# Shaping a minibinder for Yarrowia YALI0D26576p

A tyrosine stands out from a strand of the Yarrowia protein YALI0D26576p, amid hydrophobic side chains and near a loop that pairs with the last strand of a 64-residue minibinder. Every structure and outcome here is computed, with nothing measured in a laboratory.

Target: MAEQIRTNLVHQHLWSDVVIHQTKLTDLVHGTPPRTLHPDDAEIRSEWLVPARSNDDWTIKQWDECFREAEGVAGKDVDRMLMAIVDNDSTIVYYFVYKGLVKPRKN

Starting binder: PAEIRVEIYPNKSATIKFKDGDREERKEVEEFEDINDLLDIVRDFLEERGVSPSEFENVTLIFR

Predicted starting complex, target first:
Amino acid sequence: MAEQIRTNLVHQHLWSDVVIHQTKLTDLVHGTPPRTLHPDDAEIRSEWLVPARSNDDWTIKQWDECFREAEGVAGKDVDRMLMAIVDNDSTIVYYFVYKGLVKPRKN
Amino acid sequence: PAEIRVEIYPNKSATIKFKDGDREERKEVEEFEDINDLLDIVRDFLEERGVSPSEFENVTLIFR
Repeated sequence: MAEQIRTNLVHQHLWSDVVIHQTKLTDLVHGTPPRTLHPDDAEIRSEWLVPARSNDDWTIKQWDECFREAEGVAGKDVDRMLMAIVDNDSTIVYYFVYKGLVKPRKN
Repeated sequence: PAEIRVEIYPNKSATIKFKDGDREERKEVEEFEDINDLLDIVRDFLEERGVSPSEFENVTLIFR
């Protein structure tokens, strides 16, 4: 999956510096888009992506673990990632996911 | 125990499926901007039904 996503980012979406990081938890993809991805972005920034297959079950807790893994590789805070969903027909859909999916108990 | 499954479709719509014994409910989400926006809707759905906030981490997402 990660190689399919890398190829799509480089060749279809024209990303630069796309690298696959093999970790104990999951493969992570890191790269730099050719332009800002969100209207609120002040400048272009590199992004972390999590490969996933369509129809697989994902818990919210598993997503928080992915953020921790990405921060371990990056050596700094990662405030958002992209979920890259690969279908059986090689279609890839990208979703923004921001850190804080599991809210801490306050009361 | 309650089972909460959220089916997510490529057109950025979703179906929230709730099951607690014989009680089954669903809610259609026509359009969301990002996963966090969708999950805010899910949190509201669960709160309306008296589901403990601690169960939120066990919500299951399925990308169709």

Each variant is made from the template, the best design so far. Substitutions are always in the binder, and carry forward only where stated.

## The binder's loops and last strand

Is the target predicted to be bound less tightly after Pro10 to Glu, Asn36 to Ser and Glu57 to Met? Pro10 grazes target Tyr95, and Asn36 hydrogen-bonds to target Tyr98. Glu57 makes backbone hydrogen bonds with target Ile60 and Lys61 and rests against Lys61 and Val102.

Prediction: Yes, the modelled binding is far weaker. The binder adopts another pose, with Met57 against target Val93 and Tyr95. No single substitution can be blamed.

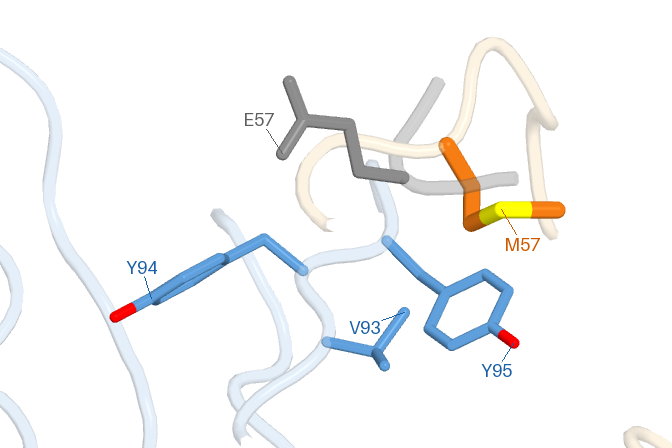
Glu57 to Met, with the old binder laid onto the new pose: old side chain gray, new one orange, and target Val93, Tyr94 and Tyr95 blue. Only one of the repeated predictions is pictured each time, with dashes for its possible hydrogen bonds; some don't hold up in repeat predictions, and the text doesn't count them.

How does Phe56 to Tyr affect recognition of the target? Phe56 lies against target Ile60 and Leu101.

Prediction: Recognition suffers. Tyr56 only brushes target Ile60, perhaps because its hydroxyl suits this hydrophobic patch poorly.

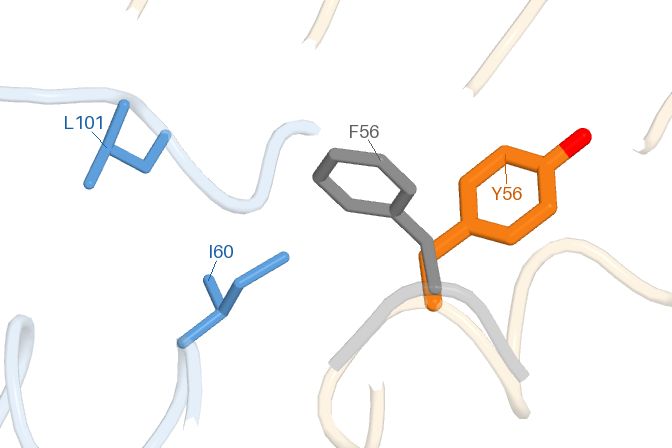
Phe56 to Tyr, with target Ile60 and Leu101.

How do Asp34 to Pro, Phe56 to Ser and Phe63 to Gln rate for predicted binding? Asp34 grazes target Phe96 and Tyr98, Phe56 meets target Ile60 and Leu101, and Phe63 covers target Met83, Ile85 and Tyr95.

Prediction: Harmful, most likely. Pro34 packs more closely, but Ser56 has no steady contact and Gln63 loses target Met83. Removing the aromatic rings plausibly outweighs the gains.

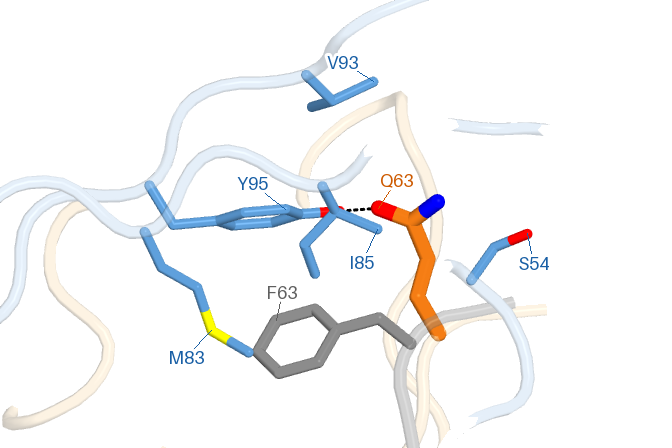
Phe63 to Gln, with target Met83, Ile85 and Tyr95.

Is binding expected to weaken after Glu57 to Thr? Glu57 meets target Ile60, Lys61 and Val102.

Prediction: Yes, the computed binding weakens. Thr57 only skims target Val102, and binder positions 57 and 59 lose their backbone hydrogen bonds to the target. A beta-branched residue may reshape this loop.

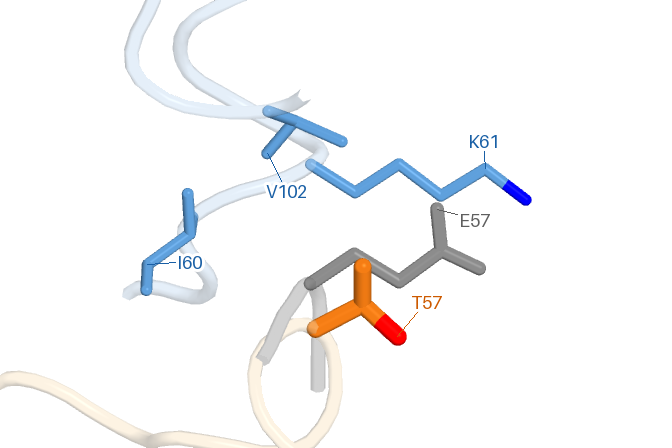
Glu57 to Thr, with target Ile60, Lys61 and Val102.

What do Asp34 to Asn, Leu61 to Ser and Phe63 to Tyr do to recognition? Asp34 grazes target Phe96 and Tyr98, Leu61 pairs with target Trp58 and touches Ile60, and Phe63 covers target Met83, Ile85 and Tyr95.

Prediction: Recognition suffers greatly. No reliable pose emerges, so contacts cannot explain why, though added polarity on the strand's hydrophobic face is a possible cause.

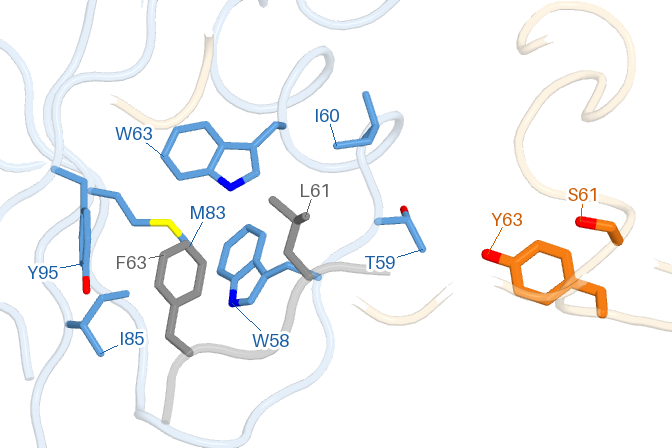
Phe63 to Tyr and Leu61 to Ser, laid onto the template's pose, with target Trp58, Ile60, Met83 and Tyr95.

## The helix and its surroundings

How do Ile35 to Leu, Arg43 to Ile and Glu57 to Pro rate? Ile35 touches target Tyr95 and Val97, Arg43 hydrogen-bonds to the backbone of target Leu101, and Glu57 bonds with target Ile60 and Lys61.

Prediction: Harmful, most likely. Leu35 adds target Trp63 and Met83, and Pro57 keeps the backbone bonds, but Ile43 cannot replace arginine's hydrogen bond. Extra packing does not guarantee improvement.

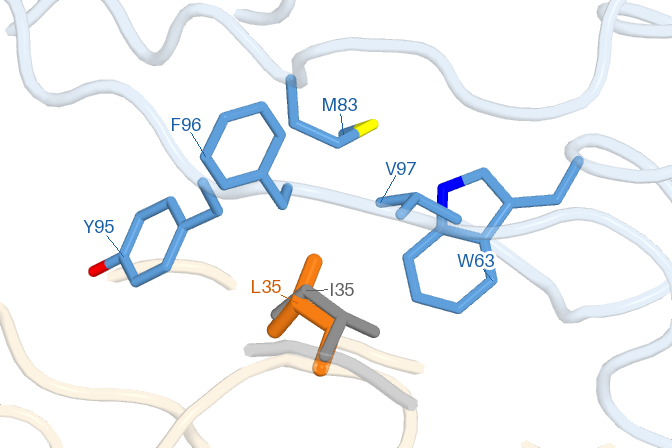
Ile35 to Leu, with target Trp63, Met83, Tyr95 and Val97.

Is the target predicted to be held less tightly after Arg43 to Thr? Arg43 bonds to target Leu101 and lies against Lys103, despite their like charges.

Prediction: Yes, a looser hold is expected. Thr43 makes no steady contact, probably because it is too short to reach.

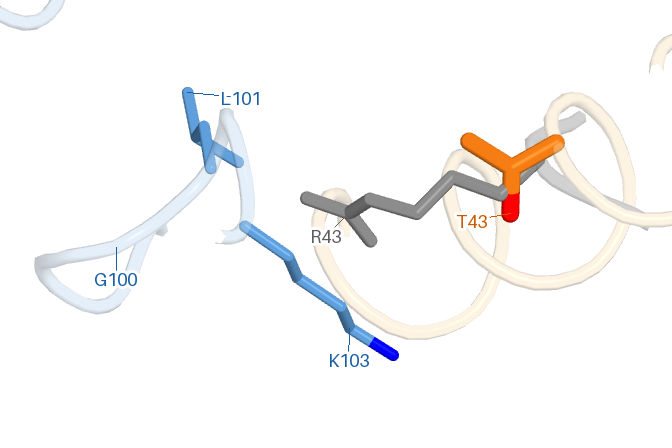
Arg43 to Thr, with target Gly100, Leu101 and Lys103.

How does recognition respond to Leu39 to Val? Leu39 reaches from the helix to target Ile60 and Leu101.

Prediction: Recognition improves. Val39 keeps both contacts, and binder Ile35 gains target Met83. The smaller hydrophobic side chain may let the helix settle better. This variant becomes the template.

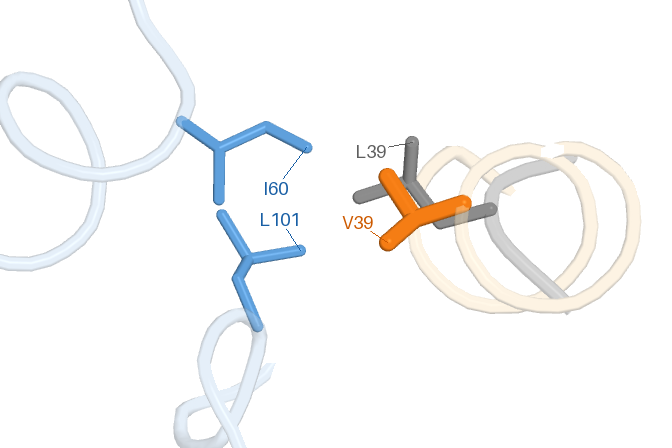
Leu39 to Val, with target Ile60 and Leu101.

How does Arg43 to Met rate? Arg43 still bonds to the backbone of target Leu101.

Prediction: Very harmful, most likely. Met43 merely brushes target Ile60. The lost hydrogen bond may matter in this template, though contacts also shift elsewhere.

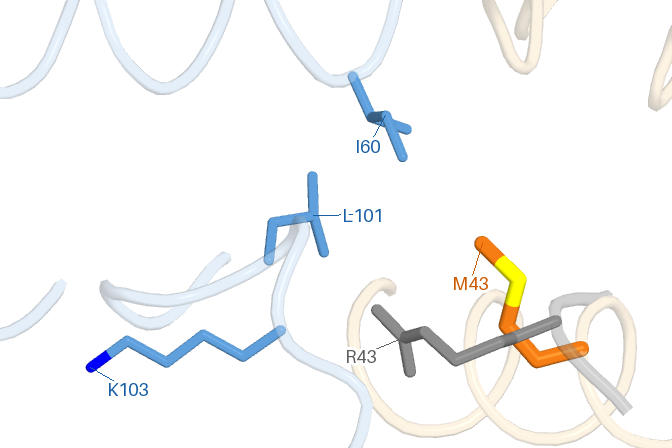
Arg43 to Met, with target Ile60, Leu101 and Lys103.

Is binding expected to loosen after Glu57 to Asp? In this template, Glu57 bonds to the backbone of target Lys61 and touches Val102.

Prediction: Yes, greatly. Asp57 only grazes target Thr59 and Val102. The charge is unchanged, suggesting that length or backbone preference matters here.

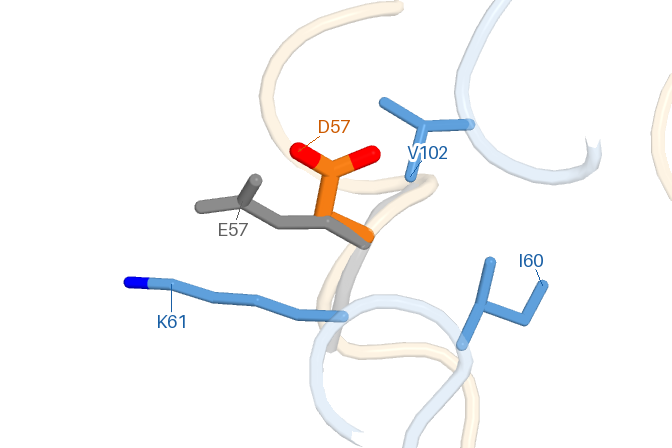
Glu57 to Asp, with target Ile60, Lys61 and Val102.

## The binder's sheet

What does Phe18 to Tyr do to recognition? Phe18, on the second strand, has no lasting partner on the target.

Prediction: Recognition looks essentially the same. Tyr18 also stays out of the interface.

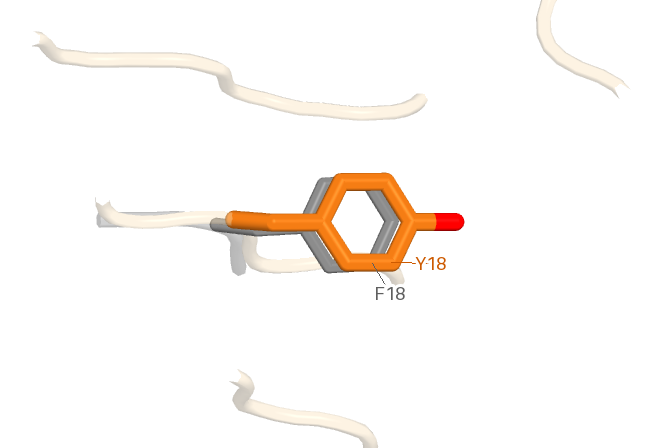
Phe18 to Tyr, with no target residue close enough to draw.

How do Lys12 to Met, Arg43 to Met and Ile62 to Val rate? Lys12 has no steady partner, Arg43 meets target Leu101 and Lys103, and Ile62 touches target Asn55 and Asp57.

Prediction: Neutral, most likely. Met12 reaches target Tyr95, Met43 meets target Val102, and binder Glu47 forms a salt bridge with target Arg105. These gains may offset the cost Met43 carries alone.

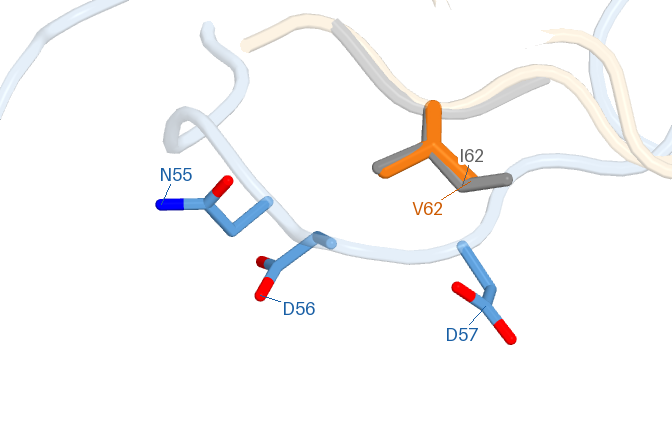
Ile62 to Val within the combined variant, with target Asn55, Asp56 and Asp57.

Is the target predicted to be bound less tightly after Ile62 to Val alone? Ile62 lies against target Asn55 and Asp57.

Prediction: No, the modelled binding is about equally tight. Val62 keeps both contacts, so isoleucine's extra carbon seems dispensable.

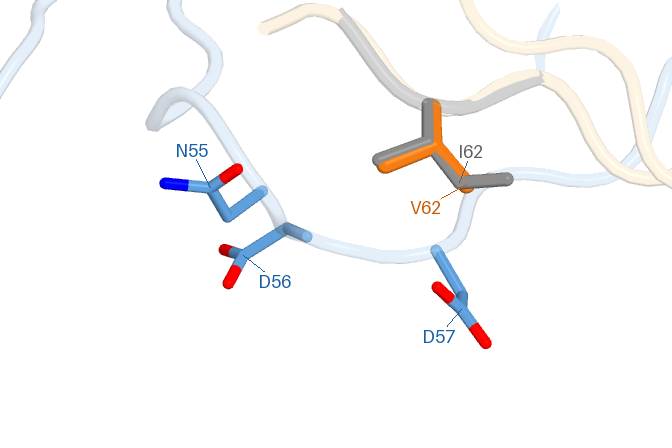
Ile62 to Val alone, with target Asn55, Asp56 and Asp57.

## The patch around target Ile60 and Leu101

How does Val39 to Glu affect recognition? Val39 sits against target Ile60 and Leu101.

Prediction: Recognition suffers greatly. Glu39 retains only target Leu101, and binder Arg43 loses its hydrogen bond. Burying a carboxylate among hydrophobic residues is probably costly.

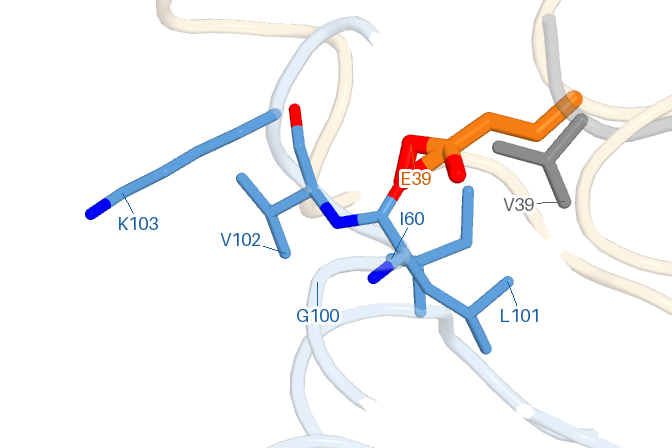
Val39 to Glu, with target Ile60, Leu101 and Val102.

How does Val39 to Tyr rate? It replaces the same valine against target Ile60 and Leu101.

Prediction: Very harmful, most likely. Tyr39 touches both and adds target Val102, but binder Arg43 and Glu57 lose their hydrogen bonds. The ring may be too bulky.

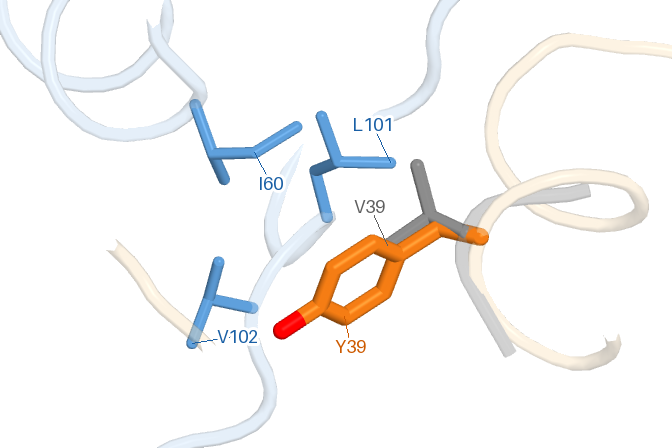
Val39 to Tyr, with target Ile60, Leu101 and Val102.

## The last strand and the sheet behind it

Is binding expected to weaken after Arg43 to Met, Glu57 to Asp and Leu61 to Tyr? Arg43 bonds to target Leu101 and Glu57 to target Lys61, while Leu61 pairs with target Trp58 and touches Ile60.

Prediction: No, the computed binding tightens. Tyr61 keeps the backbone pairing and nestles against target Trp58 and Trp63, while Met43 and Asp57 of the binder make little contact. Binder Tyr9, Phe32 and Asp34 gain contacts at target Tyr95 and Phe96. Since the first two substitutions are each very harmful alone, Tyr61 plausibly supports a shifted interface that needs those positions less, but it is never tested separately. All three enter the template.

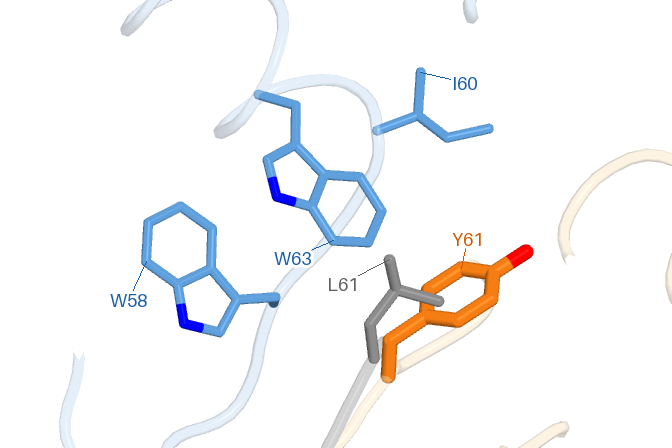
Leu61 to Tyr, with target Trp58, Ile60 and Trp63.

What happens to recognition with Thr60 to Met, Phe63 to Asn and Arg64 to Lys? Thr60 touches target Asp57, and Arg64 hydrogen-bonds to target Asn55. Phe63 now lies among target Trp58, Trp63, Met83, Ile85 and Tyr95.

Prediction: Recognition suffers greatly. Of that cluster, Asn63 keeps only Ile85, and binder Arg5 loses its salt bridge with target Asp57. The missing ring is a likely cause, though not isolated here.

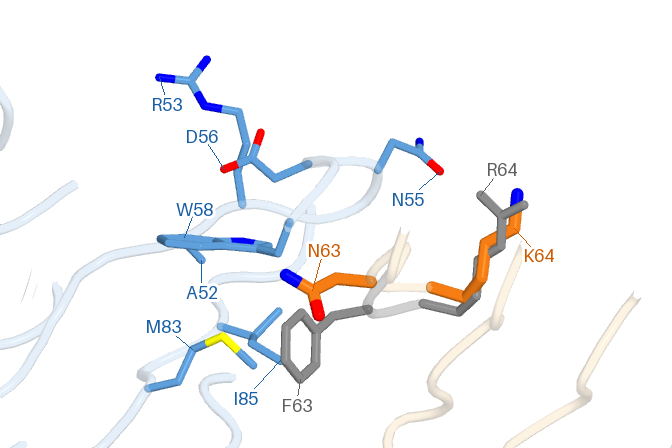
Phe63 to Asn and Arg64 to Lys, with target Asn55, Trp58, Met83 and Ile85.

How does Phe63 to Asp rate? Phe63 fills that hydrophobic cluster and pairs with the backbone of target Asn55.

Prediction: Very harmful, most likely. There is no dependable pose to inspect, but a short, charged side chain probably cannot replace a buried ring.

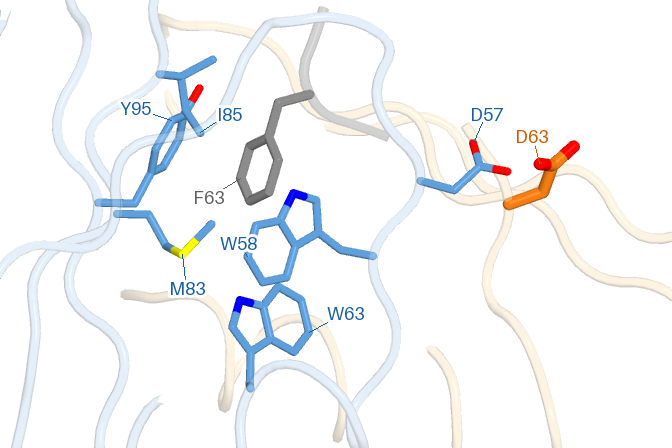
Phe63 to Asp, laid onto the template's pose, with target Trp58, Trp63, Met83, Ile85 and Tyr95.

Is the target predicted to be held less tightly after Val29 to Ile? Val29, on the third strand, does not consistently touch the target.

Prediction: No, about the same hold is expected. Ile29 likewise lies outside the interface.

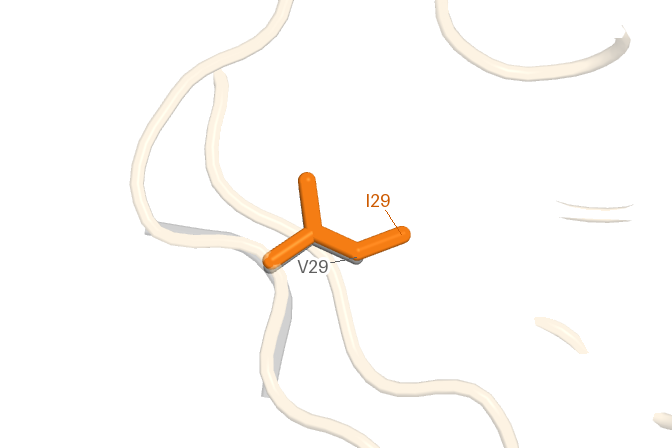
Val29 to Ile, with no target residue close enough to draw.

## The whole interface

The best design carries Leu39 to Val, Arg43 to Met, Glu57 to Asp and Leu61 to Tyr. It is predicted to bind far better than the start, with a confidently modelled interface.

Final binder: PAEIRVEIYPNKSATIKFKDGDREERKEVEEFEDINDLVDIVMDFLEERGVSPSEFDNVTYIFR

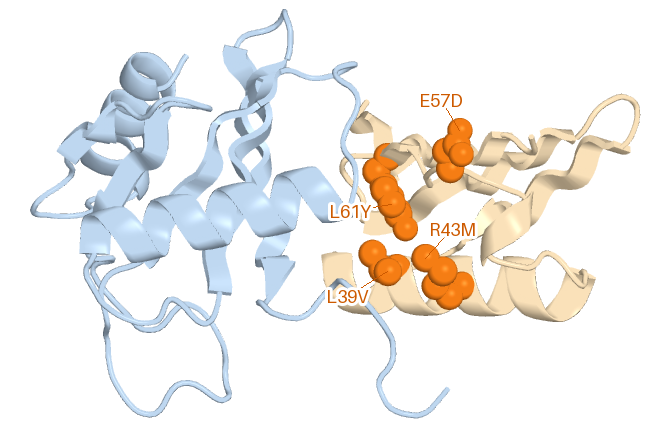
The final complex, with the target pale blue, the binder pale orange and side chains that differ from the start as orange spheres.

The predictions favor a binder strand that pairs with the backbone of target Asn55 and Trp58 and presents aromatic rings: Tyr61 against the target's tryptophans, and Phe63 against its Met83, Ile85 and Tyr95. Binder Ile8, Phe32 and Ile35 add hydrophobic cover for target Tyr95. Polar links run from binder Asn36 to target Tyr98 and from binder Arg5 to target Asp57.

At binder position 39, the predictions favor a small hydrophobic side chain over a charged or bulky one. Polar replacements for Phe56 and Phe63 are best avoided, since every variant containing one fares worse. Binder Arg43 and Glu57 are costly to replace singly, yet both can go in the combination that includes Tyr61, so their value appears to depend on the surrounding interface.